The target is a tellurite resistance methyltransferase TehB-like domain-containing protein from unclassified Theionarchaea.

Target sequence: MNEQRKEDMKKEFDTLYASTDCVWGLKADKYLGIALKNVDKGHALDIGCGEGRHSLFLAQKGYAVDAVDISEEAIKKLMQYARVYNVEESITAIVGDVRKMDVPSKRYDLIVISFVFPFLKHSDIEIILKKAKCALKPKGYIYVSALTTDDPEYQSYSEKQTPIEPRTYYSPGLQCYCYFFEKNELKLYFSDYTLIDYTEAVVELSREPYTHAFCLIFAQKR

Starting minibinder: PSKAVTTLDRMIKTFLANLAAAVAASESPNAYEEADKAIKDFFDFLEELFKDDPEVLREIEEWRNR

Computed backbone of the complex, before any changes:
């Protein structure tokens, strides 16, 4: 990457920050930052990392990060940003489908799965959570965020479709299946963990398509 | 829809989900006003980013009008 392209990318990213408080949707989750204030750094896995909002944040905090996403374009963008922020040696970026990959057992101090499940089926979630639990070290932390059945998108789908799997609906626009967690369902997946924080909320933004209902867990493996 | 449009829709859905979580965590009395501004600025950003792709620009406009 030449210096002009690196500077252009930094300006692109900085312009987004400077023009708004929009850092909210394009930064690491605020809940993750709060959760990690008193957690020692280590080795992290970012499942479905996208263009790397969490991977970049974790690398800047001193984590060694393995970042996995099925999109080659997302991984390329992640590594471009990693070079701009001088954290590329802290990030191992992998193009792949975590459902089909072997993930090392007891490797990670922290696993992040943030808003990945809204693009997957119920059966995919079972596979991914099982792998994540196995990959987490004893006393390691896991952070998961997803959408819930209080979401207007779920309500619209459930009125018009028969689900292919529990709470799983096809989105023609996204060309993928979308899963929505029931109340307390995400918490129950981690009943054998020490619960640190669990949140469910509906946030009504200016218009219905911008309104989302989410769930979020931060938990420690025993 | 093309790959570009499905990629855009995933970016927007992810942004809005993250924004909802950020608003819920905020103690700012202006959190919702700030979120509305963030949405507008995000769409302005996407329009500049995809300025040479008419199909993507139409999808962004569809989102603005929903």
């Amino acid at each position: 990457m030449n210096e002009q392209r690196k500077e252009d990318m930094k300006k692109e990213f900085d312009t987004l920050y400077a023009s708004t408080d929009c850092v909210w949707g394009l930064k690491a989750d605020k809940y993750l930052g709060i959760a990690l204030k008193n957690v020692d750094k280590g080795h992290a896995l970012d499942i479905g990392c996208g263009e790397g909002r969490h991977s970049l944040f974790l690398a800047q905090k001193g984590y060694a990060v393995d970042a996995v996403d099925i999109s080659e374009e997302a991984i390329k963008k992640l590594m471009q940003y990693a070079r701009v922020y001088n954290v590329e040696e802290s990030i191992t970026a992998i193009v792949g489908d975590v459902r089909k990959m072997d993930v090392p057992s007891k490797r990670y101090d922290l696993i992040v799965i943030s808003f990945v499940f809204p693009f997957l089926k119920h059966s995919d979630i079972e596979i991914i959570l099982k792998k994540a639990k196995c990959a987490l070290k004893p006393k390691g932390y896991i952070y998961v965020s997803a959408l819930t059945t209080d979401d207007p998108e779920y309500q619209s789908y459930s009125e018009k479709q028969t689900p292919i799997e529990p709470r799983t609906y096809y989105s023609p626009g996204l060309q993928c299946y979308c899963y929505f967690f029931e109340k307390n369902e995400l918490k129950l997946y981690f009943s054998d963990y020490t619960l640190i924080d669990y949140t469910e909320a509906v946030v009504e933004l200016s218009r219905e398509p911008y309104t989302h209902a989410f769930c979020l867990i931060f938990a420690q493996k025993r | 829809p093309s790959k570009a449009v499905t990629t855009l829709d995933r970016m927007i859905k992810t942004f809005l989900a993250n924004l909802a979580a950020a608003v819920a965590a905020s103690e700012s009395p202006n959190a919702y006003e700030e979120a509305d501004k963030a949405i507008k600025d995000f769409f302005d950003f996407l329009e500049e980013l995809f300025k040479d792709d008419p199909e993507v620009l139409r999808e962004i406009e569809e989102w603005r009008n929903r």

All structures and binding outcomes here are computed predictions, with no measurements behind them.

We begin with Ala21→Leu in the binder's first helix, where alanine touches only the target's Phe214. Predicted binding is improved. Leucine keeps that contact and reaches target Asp29, Tyr31 and Phe115, probably filling a largely aromatic hollow that a methyl group leaves open. This design becomes the parent, the one we build on and compare against.

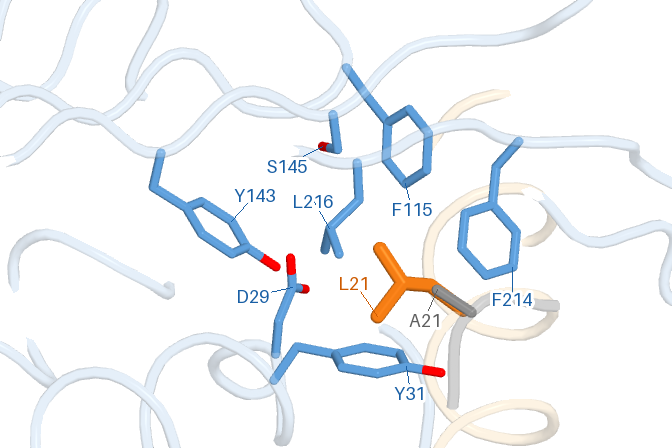
Ala21→Leu near target Tyr31, Phe115 and Phe214, with the old side chain gray, the new one orange and target residues blue. Only one of the repeated predictions is pictured each time, with dashes for its possible hydrogen bonds; the text goes by what most predictions agree on, which may be fewer bonds.

Next come Thr6→Val and Asp41→Ser. Thr6, in the first helix, lies against target Leu174 and Gln175, hydrogen bonding to the latter; Asp41, in the second, has no consistent target contact. Predicted binding is essentially unchanged, and the parent stays. Valine preserves the packing, while serine grazes target Leu16. The threonine's hydrogen bond seems dispensable.

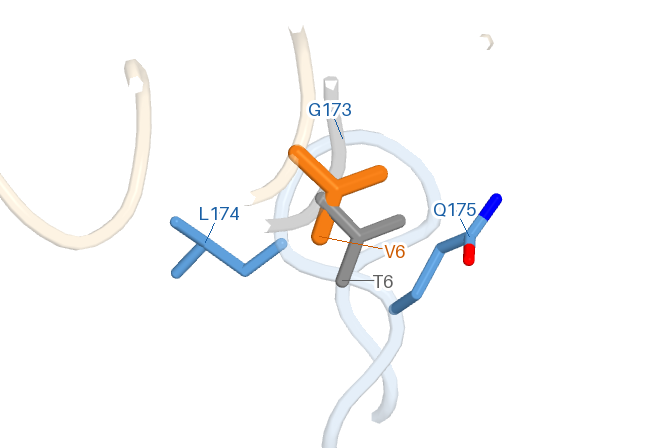
Thr6→Val beside target Leu174 and Gln175.

Now we pair Lys13→Glu with Phe45→Trp. Lys13 rests on target Phe119 and Leu174 and forms a salt bridge with Glu153, while Phe45 meets target Leu16. The modelled interaction gets weaker. Tryptophan adds contact with target Glu12 and glutamate hydrogen bonds to His212, but the salt bridge gives way to neighbouring negative charges. Repulsion is a plausible cause, though the two substitutions cannot be separated.

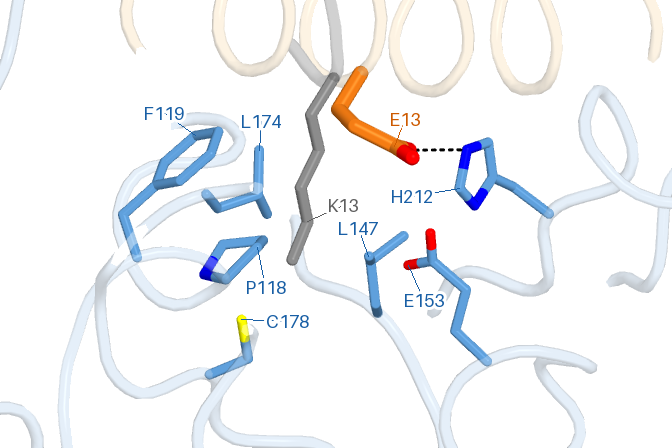
Lys13→Glu among target Phe119, Glu153, Leu174 and His212.

In the loop after the first helix, Ser26→His replaces a small residue nestled against target Trp24. Predicted binding is reduced. Histidine leaves Trp24 and only brushes target Lys30, and the binder's Tyr32 loses target Val203. The ring may be too bulky for this turn.

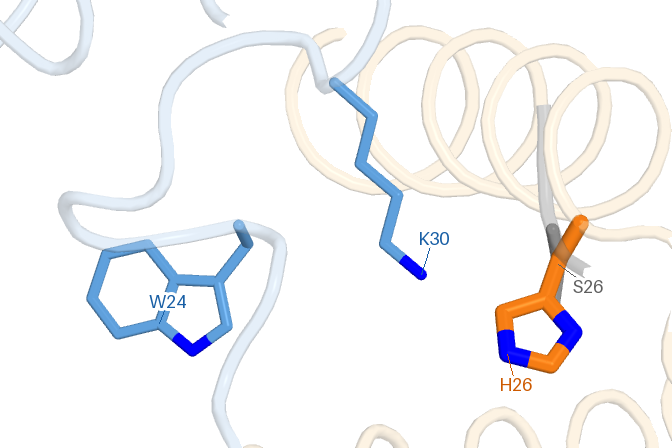
Ser26→His with target Trp24 and Lys30.

With Leu21→Lys we return to the side chain lying among target Asp29, Tyr31, Phe115 and Phe214. By the model, this design is far less likely to bind, and it cannot be placed reliably on the target. Burying a charge among aromatic rings presumably costs more than nearby Asp29 can repay.

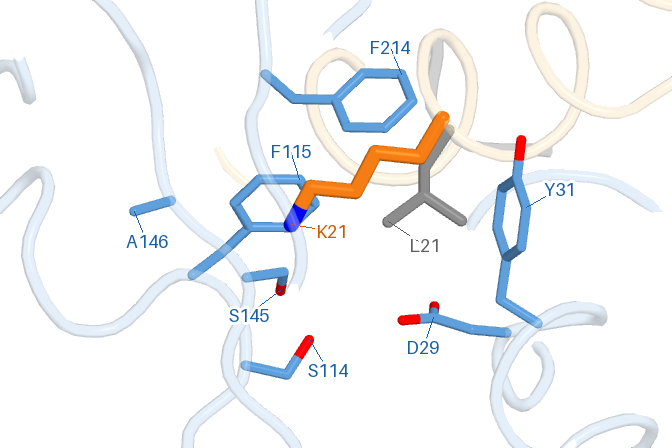
Leu21→Lys, overlaid on the parent's pose, near target Asp29, Tyr31, Phe115 and Phe214.

The following step combines Ala25→Ile and Ala31→Leu. Ala25 ends the first helix against target Lys30 and Tyr31; Ala31, in the second, just reaches target Trp24. Predicted binding is much weaker. Isoleucine retains only Tyr31, and the new leucine finds no lasting partner. Binder Leu21 also loses target Tyr31, and binder Tyr32 loses Val203, suggesting that added bulk at one or both sites shifts the helices.

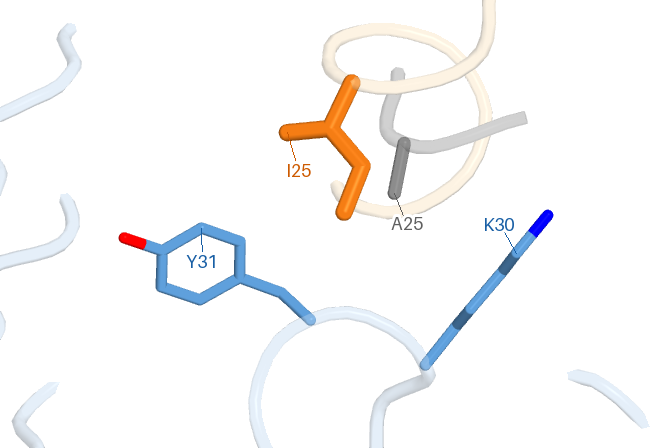
Ala25→Ile beside target Lys30 and Tyr31.

Consider Phe15→Leu, in the first helix, where the ring leans on target Leu26. The modelled interaction gets much weaker. Leucine touches target Trp24 instead, and binder Asp36 gains packing with target Ser206. These contacts do not explain so large a drop; perhaps the ring also supports the binder's own fold.

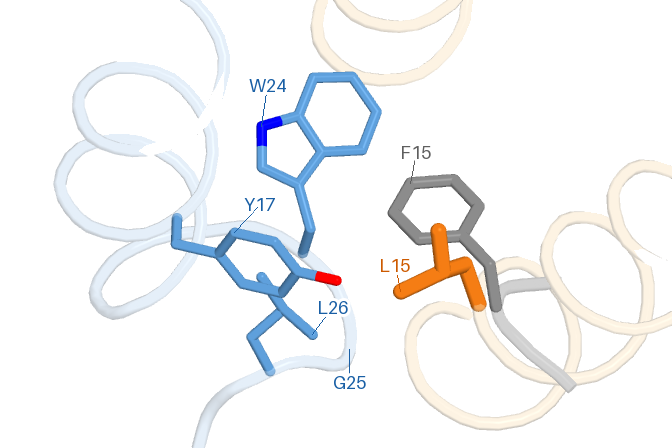
Phe15→Leu near target Trp24 and Leu26.

Leu21→Trp puts an aromatic residue where leucine contacts target Asp29, Tyr31, Phe115 and Phe214. Predicted binding is sharply reduced, with no dependable bound arrangement. Tryptophan is hydrophobic, but its rigid double ring is probably more than the hollow can hold.

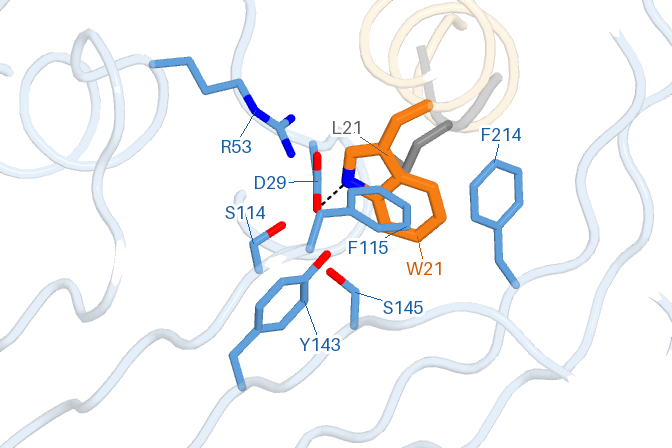
Leu21→Trp near target Asp29, Phe115, Tyr143 and Phe214.

We then take Asn18→Val together with Leu21→Met. Asn18 hydrogen bonds to target Arg53 and the Gly25 backbone and touches Phe115, while Leu21 occupies its hollow. Predicted binding holds about level, so we keep the parent. Valine retains only Phe115; methionine keeps leucine's partners and adds target Leu216. A flexible, medium-sized nonpolar chain apparently suits position 21, although a gain there could be masking the cost of the lost hydrogen bonds.

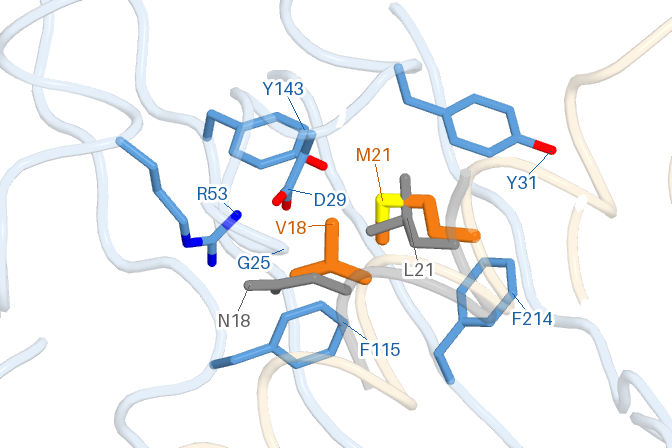
Asn18→Val and Leu21→Met with target Gly25, Arg53, Phe115 and Phe214.

In the third helix, Asn65→Gln lengthens a residue that only skims target Arg207. The modelled interaction stays much the same. Glutamine makes equally little contact, so this position probably contributes little.

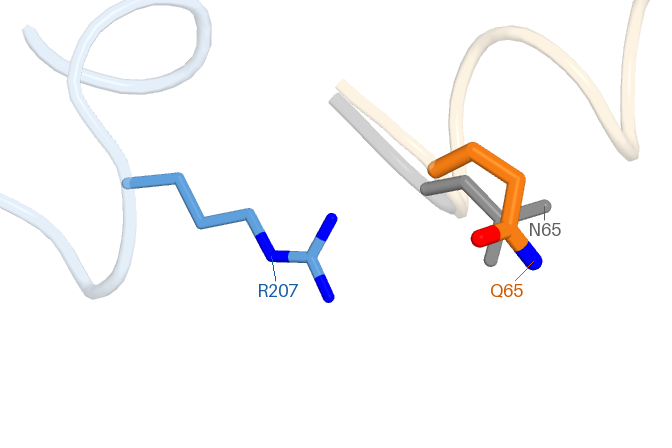
Asn65→Gln beside target Arg207.

Back in the first helix, we have Thr14→Pro and Leu19→Tyr. Thr14 lightly touches target Phe119, and Leu19 sits against target Trp24 and Leu205. The model makes this variant far less likely to bind and gives it no trustworthy placement. Proline lacks the backbone NH needed in mid-helix, and tyrosine may crowd the space leucine fits. Either could be responsible.

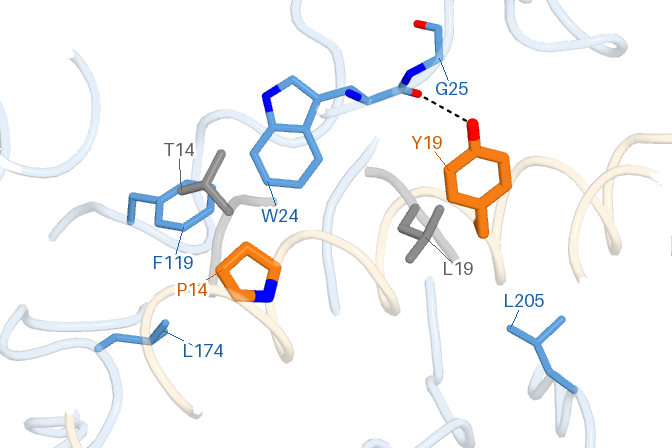
Thr14→Pro and Leu19→Tyr with target Trp24, Phe119 and Leu205.

Now Thr6→Val is paired with Ala17→Met. Thr6 has its packing on target Leu174 and Gln175 and its hydrogen bond; Ala17, midway along the same helix, touches only target Phe115. Predicted binding is stronger, and both substitutions enter the parent. Valine keeps the packing, while methionine extends from Phe115 to target Pro118, Phe119, Leu147 and His212. Meanwhile, binder Arg10 loses Phe119 and binder Asn18 loses Phe115. Since Val6 appeared earlier in a neutral pair, methionine filling a nonpolar cavity is the likelier explanation, though it is never tested alone.

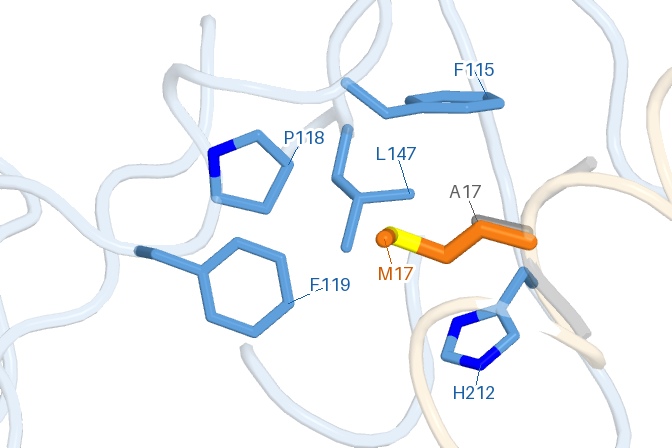
Ala17→Met among target Phe115, Pro118, Phe119, Leu147 and His212.

On this parent, Phe45→Tyr adds a hydroxyl to the second-helix ring that contacts target Leu16. Predicted binding is effectively unchanged. Tyrosine holds the same contact, and binder Ala38 picks up target Trp24. The hydroxyl seems to offer nothing useful, and we retain phenylalanine.

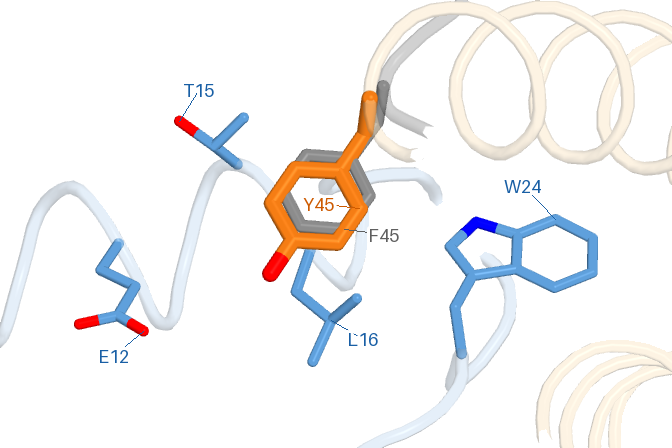
Phe45→Tyr near target Leu16 and Trp24.

Also in the second helix, Tyr32→Ile removes a ring lying across target Val203 and Leu205. There is no real change in predicted binding, and the parent stands. Isoleucine makes only glancing contact with target Glu204 and Leu205, and binder Leu19 loses Leu205. The tyrosine's packing may therefore matter less than it appears to.

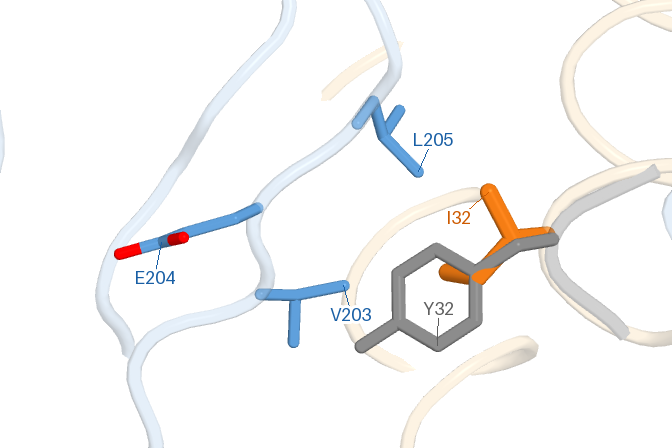
Tyr32→Ile beside target Val203, Glu204 and Leu205.

Asp9→Tyr alters a first-helix residue at the fringe of target Gly173 and Leu174. The modelled interaction is about as strong as before, so Asp9 stays. Tyrosine settles against Gly173 and binder Trp63 gains packing on target Tyr210, but binder Arg10 loses its hydrogen bond to the Gln175 backbone. These small changes may cancel.

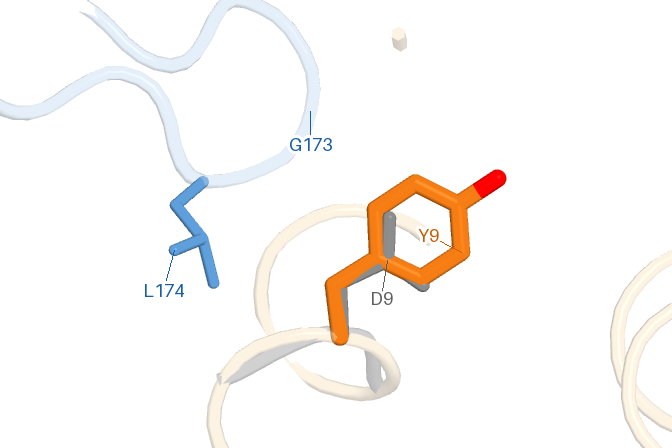
Asp9→Tyr beside target Gly173 and Leu174.

The best design overall carries Thr6→Val, Ala17→Met and Ala21→Leu. Its predicted binding is much stronger than that of the starting design, and its interface is modelled with confidence.

Final sequence: PSKAVVTLDRMIKTFLMNLALAVAASESPNAYEEADKAIKDFFDFLEELFKDDPEVLREIEEWRNR

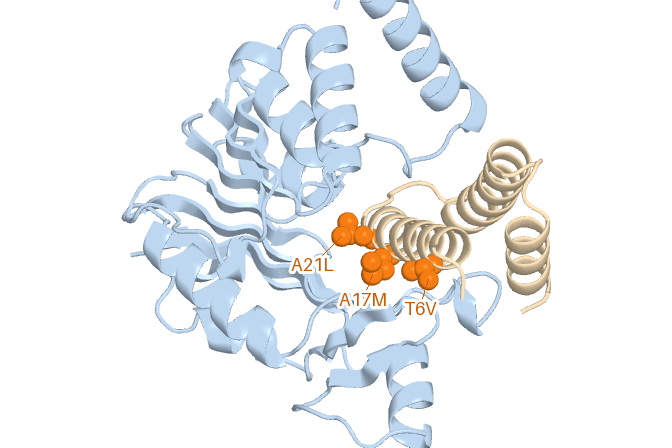
The final complex, with the target pale blue, the binder pale orange and side chains that differ from the start as orange spheres.

So what does this target want? The predictions favor a first helix that fills the hollows on either side of target Phe115: methionine at binder position 17, and leucine, or possibly methionine, at 21. Around these, they favor keeping Phe15, Leu19 and a small residue at 26, with Lys13 facing target Glu153. Binder Arg10, Asn18 and Asp36 supply hydrogen bonds, while Leu16, Ile39 and Phe43 meet target Tyr210, though none of these is tested individually. Positions 6, 9, 32, 41, 45 and 65 tolerate at least one alternative.

The predictions argue against lysine or tryptophan at 21, leucine at 15 and histidine at 26. With less certainty, because these substitutions come in pairs, they also discourage a negative charge at 13, proline at 14, tyrosine at 19 and extra bulk at 25 or 31.